Side-chain preferences of a nanobody against a Tessaracoccus IraD/Gp25-like protein

An arginine projects from a helix at the heart of this binding site, a long, charged side chain among leucines and aromatic rings. It belongs to the target, an IraD/Gp25-like domain-containing protein from Tessaracoccus, and the binder is a nanobody. All structures and binding outcomes here are predictions from modelled interfaces, not measurements.

Target sequence: MSIVSRPAPAQPVRAPRQALSLAGAVVETILGRRPLHQLRPHLSGHAFLSLARYVEDPHLRRAAIRRVRSQMPTERAVEASVTLDLDGRALTCVLRLDVRRGAWRCTHLTVLTPLGAVAA

Starting nanobody: QLQLVESGGGLVQPGGSLRLSCEASGFTVSTNLMAWYRQAPGKQRELVAFILSRGTAWYADSVKGRFTISRDNAKNTVYLQMNSLRPEDTAIYYCAKLGTRGLGPLELYWGKGTPVTVSS

Backbone model:
Amino acid sequence: MSIVSRPAPAQPVRAPRQALSLAGAVVETILGRRPLHQLRPHLSGHAFLSLARYVEDPHLRRAAIRRVRSQMPTERAVEASVTLDLDGRALTCVLRLDVRRGAWRCTHLTVLTPLGAVAA
Amino acid sequence: QLQLVESGGGLVQPGGSLRLSCEASGFTVSTNLMAWYRQAPGKQRELVAFILSRGTAWYADSVKGRFTISRDNAKNTVYLQMNSLRPEDTAIYYCAKLGTRGLGPLELYWGKGTPVTVSS
């Protein structure tokens, strides 16, 4: 996923509620608070496979949301990052959402660790 | 030595059926997310279907209702039953396993692929 910085318009562009609600639903699914099947129509195939992979990891269910940030690199895209606390370390959930024909879809999803993996 | 061996591809008439097999070694299919991808000439590889470790399946819209992913845990084998085949299903079909470490960018282990041609 690439983050592209663009000049802001004369007033700040805020992410639409629909896109932020979808980003929240994706994170809720990772945390085990929402069933995977509910997300099926709202992600691209690649992003849905990534989501399914994270859902298969039960350790992520213990994570807590610490911070949510978003920006709109274009008027038809949202890039969101969600910081999760898991067992004393921070994880970053990075999402890209795009609108097509009036419908928002998550097109990219990655959960990143900081450099320096936790030892077993 | 993780290995995925696809078989069952071939030449088939429109409306016909094929069953692809993916025999795995070096890991257990029932505890992993397994997927089928395909790549038509000159196109990007695309996700066709996947099956969660718990057995729930997902399908791309282009194949839903025609293709069925399944597995035989005793044979450590994943199947893709393809019915009502169309010329646009012509592709090399790849079996894929997701990496066991669930964080970071999506990593896939691929088989060699099995070609499927649907033509009159």
């Amino acid at each position: 996923m690439s983050i592209v910085s663009r000049p802001a318009p004369a007033q700040p562009v805020r992410a639409p509620r629909q896109a932020l609600s979808l980003a929240g639903a994706v994170v809720e699914t990772i945390l085990g608070r929402r069933p995977l099947h509910q997300l099926r129509p709202h992600l691209s195939g690649h992003a849905f496979l990534s989501l399914a992979r994270y859902v298969e990891d039960p350790h992520l269910r213990r994570a807590a949301i610490r911070r949510v940030r978003s920006q709109m690199p274009t008027e038809r895209a949202v890039e969101a990052s969600v910081t999760l606390d898991l067992d004393g370390r921070a994880l970053t959930c990075v999402l890209r959402l795009d609108v097509r024909r009036g419908a928002w879809r998550c097109t990219h999803l990655t959960v990143l660790t900081p450099l320096g993996a936790v030892a077993a | 030595q993780l290995q995925l061996v696809e078989s069952g591809g071939g030449l088939v008439q429109p409306g016909g059926s094929l069953r692809l097999s993916c025999e795995a070694s070096g890991f257990t299919v029932s505890t992993n997310l397994m997927a089928w991808y395909r790549q038509a000439p000159g196109k990007q590889r695309e996700l066709v279907a996947f099956i969660l470790s718990r057995g729930t399946a997902w399908y791309a819209d282009s194949v839903k209702g025609r293709f069925t992913i399944s597995r035989d845990n005793a044979k450590n084998t994943v199947y893709l039953q393809m019915n009502s085949l169309r010329p646009e299903d012509t592709a090399i079909y790849y079996c894929a396993k997701l990496g066991t470490r669930g964080l970071g960018p999506l990593e896939l282990y691929w088989g060699k692929g099995t070609p499927v041609t649907v033509s009159s």

Numbering is sequential along each chain and follows no antibody scheme. At the start, CDR3 lies against the target's arginine, R53, and reaches the strand carrying target V111, while CDR2 and the framework cover the helical surface around target F48, L49 and E56. All edits are in the binder, and each mutant is made from and compared with the baseline, the best design so far.

Changing W to Y at position 58 leaves the predicted hold on the target tighter than that of the starting baseline. The CDR2 tryptophan lies against target R40, G45 and F48, whereas tyrosine keeps F48 and meets L36 and H37. The smaller ring may fit this helical patch better. Binder L106 also gains contact with target S50, and the mutant becomes the baseline.

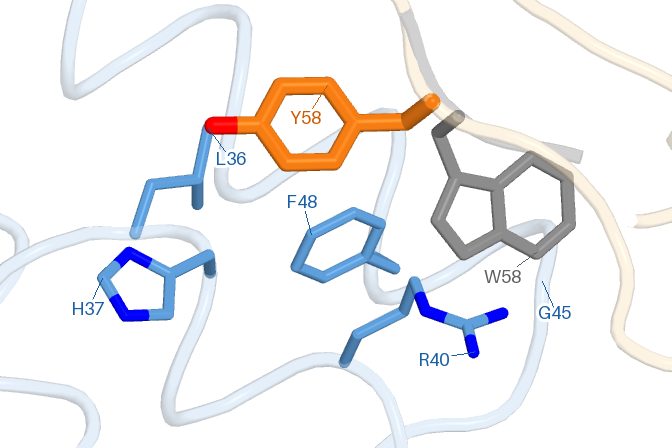
W to Y at position 58, with the old side chain gray, the new one orange, and target L36, H37, R40, G45 and F48 blue. Throughout, dashed lines are the polar contacts of just the one model drawn; the description keeps to bonds found in a majority of the models.

With L to Q at position 98 and L to Y at position 106, the modelled mutant seems to bind far less strongly than the baseline. Both CDR3 leucines rest on target L49 and R53, and neither replacement can be placed reliably. Disruption of a shared nonpolar surface is plausible, although so uncertain a structure cannot establish it.

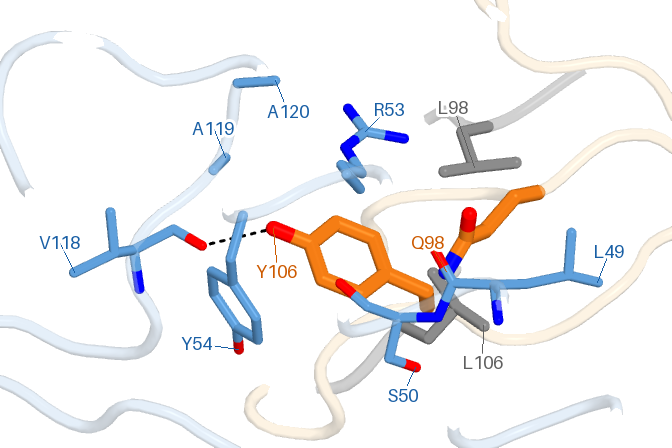
L to Q at position 98 and L to Y at position 106, with target L49, S50, R53 and Y54.

The mutant carrying S to T at position 53 and L to V at position 98 is predicted to associate far more readily than the baseline. In CDR2, threonine preserves serine's backbone and side-chain hydrogen bonds to target E56 and, with its extra methyl group, adds packing there. Valine keeps leucine's contacts with target L49 and R53, and binder P105 now meets target T110. The gain cannot be divided between the edits, and both are carried forward.

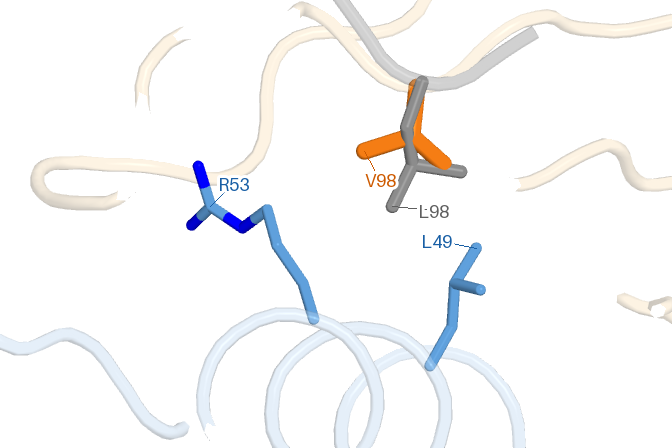
L to V at position 98, with target L49 and R53.

Changing G to S at position 104 and P to L at position 105 leaves the computed hold far looser than the baseline's. The glycine backbone hydrogen-bonds to target R53, Y54 and the V111 backbone, while proline bonds through its backbone to R53 and rests on T110. Serine only grazes the target, and leucine finds no lasting partner. This stretch of CDR3 probably depends on a backbone shape that glycine and proline adopt easily.

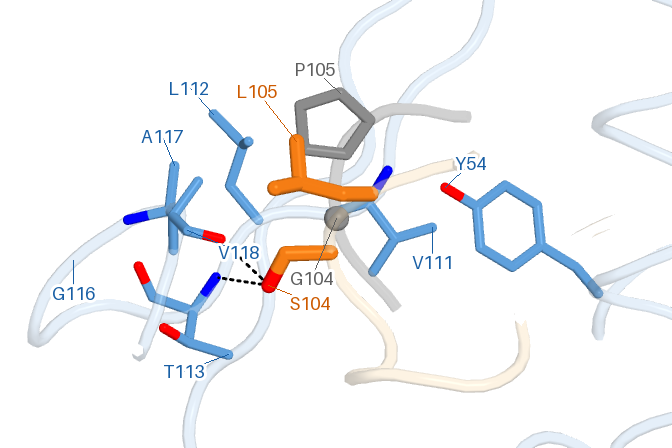
G to S at position 104 and P to L at position 105, with target Y54, V111, L112 and T113.

With F to W at position 50 and T to Y at position 53, binding appears far weaker in the model than for the baseline. Tryptophan keeps target F48 and L49 but loses A52, and tyrosine touches target E56 without threonine's hydrogen bonds. Binder L33 also parts from target L49, and binder Y58 from target H37, suggesting that the added bulk unsettles CDR2 and its neighbours.

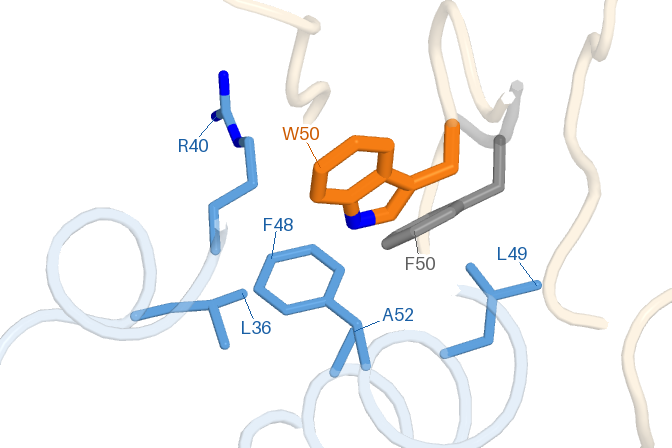
F to W at position 50, with target F48, L49 and A52.

The mutant combining R to S at position 101 with G to R at position 102 is expected to associate more readily than the baseline. Position 101 keeps its backbone hydrogen bond to target R53. Where glycine only skims the surface, the new arginine forms a salt bridge with target D57 and both hydrogen-bonds to and lies against H59. These additions plausibly outweigh the lost contact between binder L103 and target Y54. Both CDR3 edits enter the baseline.

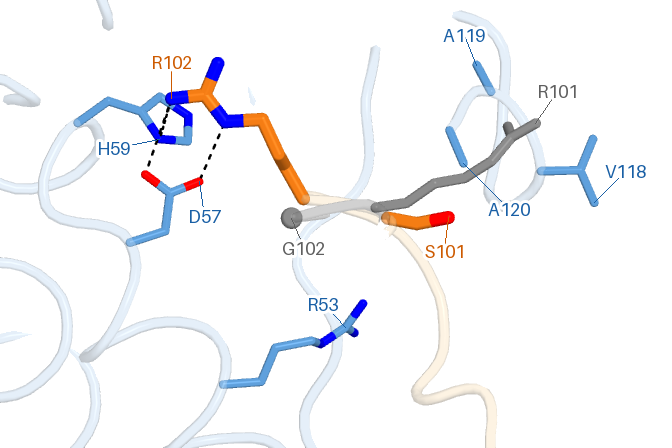
R to S at position 101 and G to R at position 102, with target R53, D57 and H59.

Changing G to N at position 104 and L to V at position 106 loosens the predicted hold relative to the baseline. Asparagine retains the backbone bonds to target Y54 and V111 but not R53. The shorter valine gives up target H46 and L49 while gaining Y54, and binder L103 leaves target V111. New backbone bonds from binder G99 and T100 to target R53 apparently do not compensate.

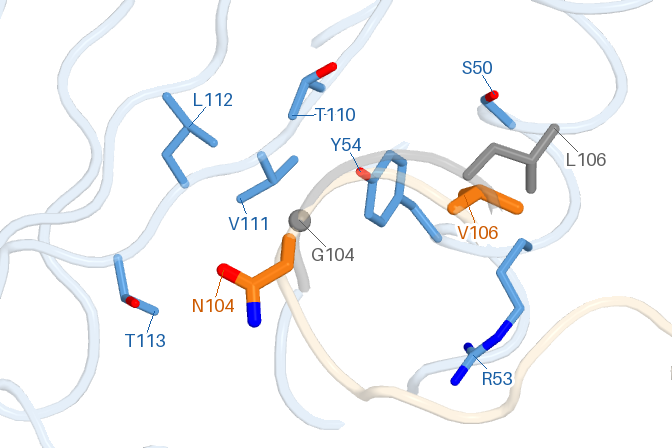
G to N at position 104 and L to V at position 106, with target S50, R53, Y54 and V111.

With R to I at position 102 and G to T at position 104, the modelled mutant seems to bind far less strongly than the baseline. Isoleucine finds nonpolar contact with target Y54 and L60 but cannot reproduce arginine's bonds to D57 and H59. Threonine loses glycine's backbone hydrogen bonds, perhaps because its branched side chain restricts the loop, and binder P105 leaves target T110.

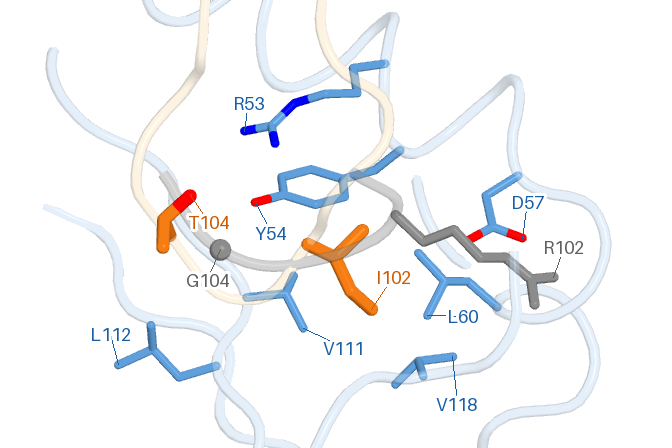
R to I at position 102 and G to T at position 104, with target R53, Y54, D57, L60 and V111.

The mutant with T to E at position 53 and R to N at position 102 is predicted to associate far less readily than the baseline. Glutamate loses threonine's grip on target E56, as expected if like charges repel. Asparagine, short and neutral, only brushes target Y54 and D57 in place of arginine's salt bridge. Binder R54 gains a salt bridge to target E56 and binder L103 regains target Y54, without making up the loss.

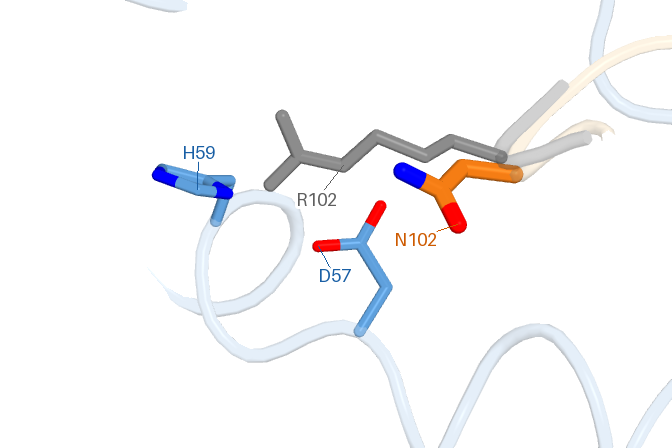
R to N at position 102, with target D57 and H59.

Changing V to A at position 98 and S to R at position 101 leaves the computed hold about as it was. Alanine loses valine's packing against target L49 and R53, while binder L103 regains target Y54. Position 101 bonds to target R53 through its backbone with either side chain, which may explain its tolerance. The contacts do not clearly show why the lost packing costs so little, and the baseline stands.

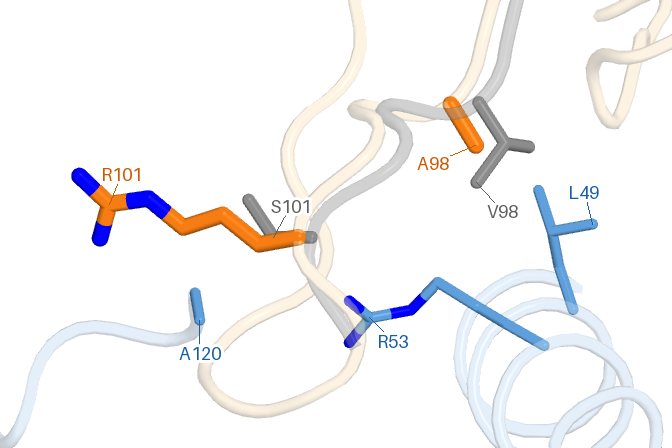
V to A at position 98 and S to R at position 101, with target L49 and R53.

With R to K at position 54 and L to F at position 103, the mutant appears in the model to bind about as strongly as the baseline. Either basic residue makes only glancing contact with target E56. Phenylalanine keeps leucine's contacts with target L60 and V111 and adds L91 and T113, but binder P105 loses target T110. Neither edit is retained.

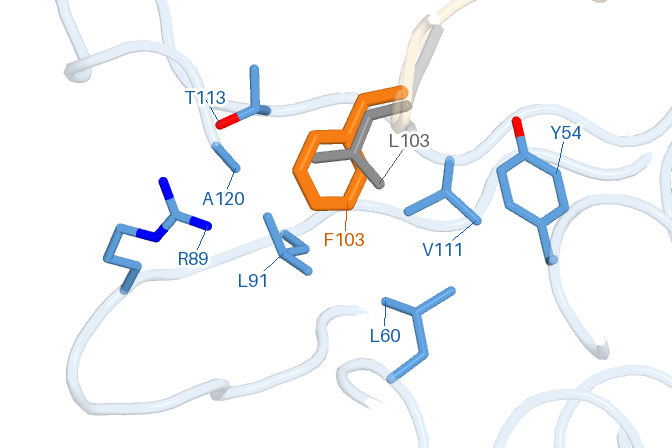
L to F at position 103 in the double mutant, with target L60, L91, V111 and T113.

The mutant with L to F at position 103 alone is expected to associate about as readily as the baseline. The ring again adds target L91 and T113 while binder P105 loses target T110, so the gain and loss may cancel. The matching outcome also suggests that lysine at binder position 54 makes little difference. Leucine stays in the baseline.

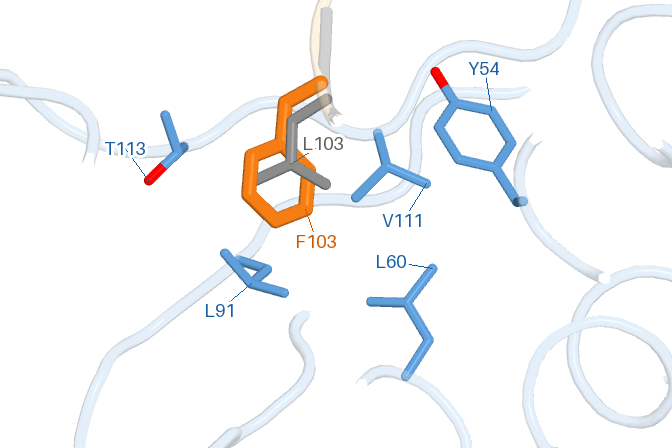
L to F at position 103 alone, with target Y54, L60, L91, V111 and T113.

Changing R to I at position 54 and L to V at position 106 leaves the predicted hold looser than the baseline's. Binder position 54 remains at the margin of target E56, while valine again falls short of target H46 and L49. Target R53 loses its backbone bond from binder G104 and gains bonds from G99 and T100. Since both mutants with this valine fare worse, its short reach is a likely cause, though neither isolates it.

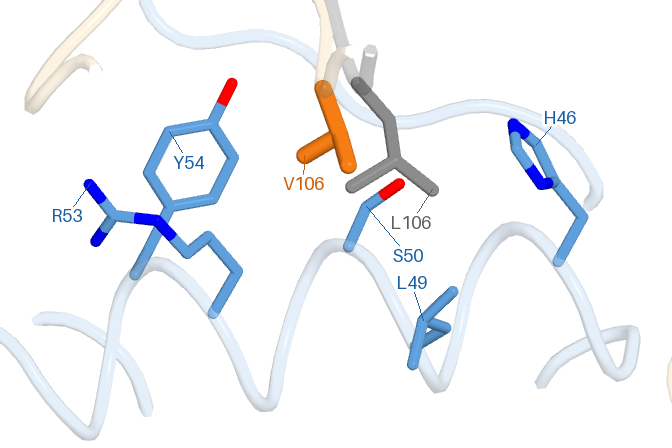
L to V at position 106, with target H46, L49, S50 and R53.

With L to Q at position 33 and L to N at position 52, modelled binding seems far weaker than the baseline's. The CDR1 leucine covers target L49 and R53, whereas glutamine shifts to E56. In CDR2, asparagine keeps only a trace of leucine's contact with target E56, and binder Y58 loses target H37. Polar amides are probably poor substitutes where leucines pack against the target's hydrocarbon groups.

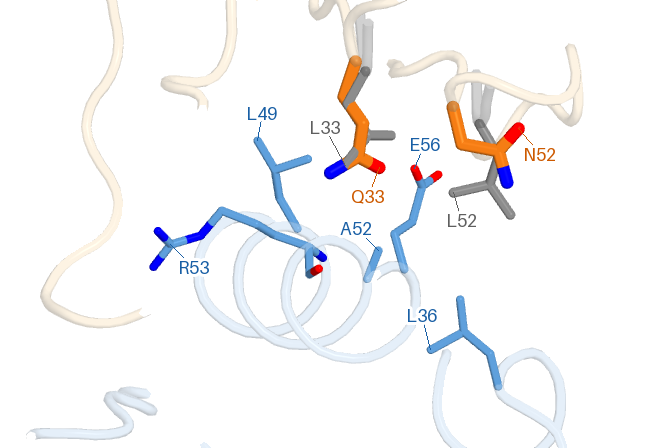
L to Q at position 33 and L to N at position 52, with target L49, R53 and E56.

The mutant pairing V to D at position 98 with L to M at position 106 is predicted to associate less readily than the baseline. Methionine preserves leucine's partners. Aspartate forms a salt bridge with target R53 but loses L49, and binder R102 loses its bridge to target D57 and its packing on H59. The new ion pair may not repay these losses and the cost of removing water from a carboxylate.

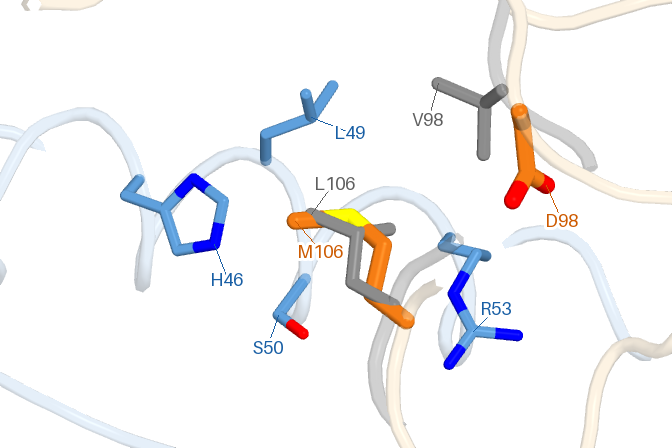
V to D at position 98 and L to M at position 106, with target H46, L49, S50 and R53.

Changing L to K at position 106 leaves the computed hold far looser than the baseline's. Leucine spans target H46, L49, S50 and R53, while lysine scarcely reaches R53. Along CDR3, binder S101, R102 and G104 lose bonds to target R53, D57 and Y54, respectively. This single edit suggests that a positive charge beside the target's arginine, in place of nonpolar packing, disturbs much of the loop.

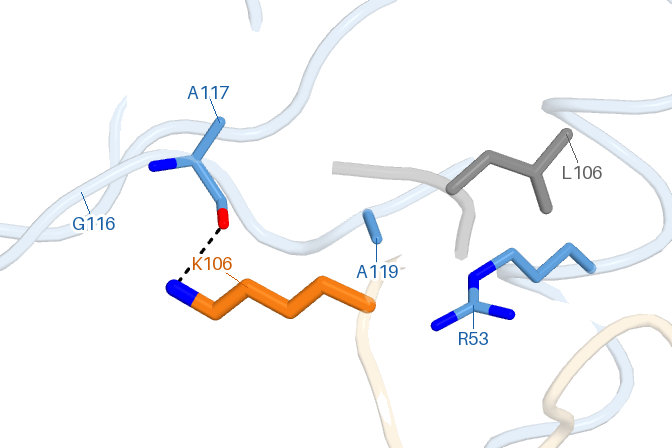
L to K at position 106, with the old binder laid onto the new pose and target R53, G116, A117 and A119 shown.

The best design overall combines S to T at position 53, W to Y at position 58, L to V at position 98, R to S at position 101 and G to R at position 102. It is predicted to bind far more strongly than the start, and its interface is modelled with confidence.

Its sequence is: QLQLVESGGGLVQPGGSLRLSCEASGFTVSTNLMAWYRQAPGKQRELVAFILTRGTAYYADSVKGRFTISRDNAKNTVYLQMNSLRPEDTAIYYCAKVGTSRLGPLELYWGKGTPVTVSS

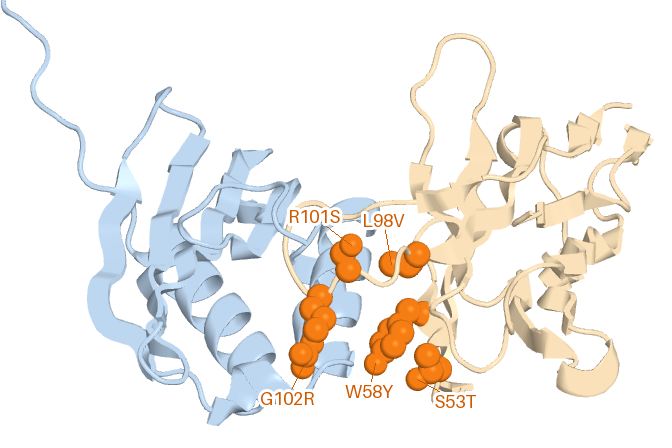
The whole final complex, with the target pale blue, the binder pale orange and side chains that differ from the start as orange spheres.

The predictions favour a binder that covers target L49 and R53 with nonpolar side chains while offering R53 backbone hydrogen bonds. Leucines at binder positions 33 and 106 and a small nonpolar residue at 98 suit this centre. In CDR3, the preferred arrangement has arginine at 102 facing target D57 and H59, leucine or phenylalanine at 103, and glycine and proline at 104 and 105 against the target's strand. In CDR2, it has threonine at 53 and leucine at 52 against target E56, with phenylalanine at 50 and tyrosine at 58 around target F48. Binder positions 54 and 101 appear more permissive.

The predictions most directly disfavour lysine at binder position 106. With less certainty, because the edits come in pairs, they also argue against valine at 106, any side chain at 104, loss of the arginine at 102, polar replacements at 33, 52 and 98, added bulk at 50, and an acidic or aromatic residue at 53.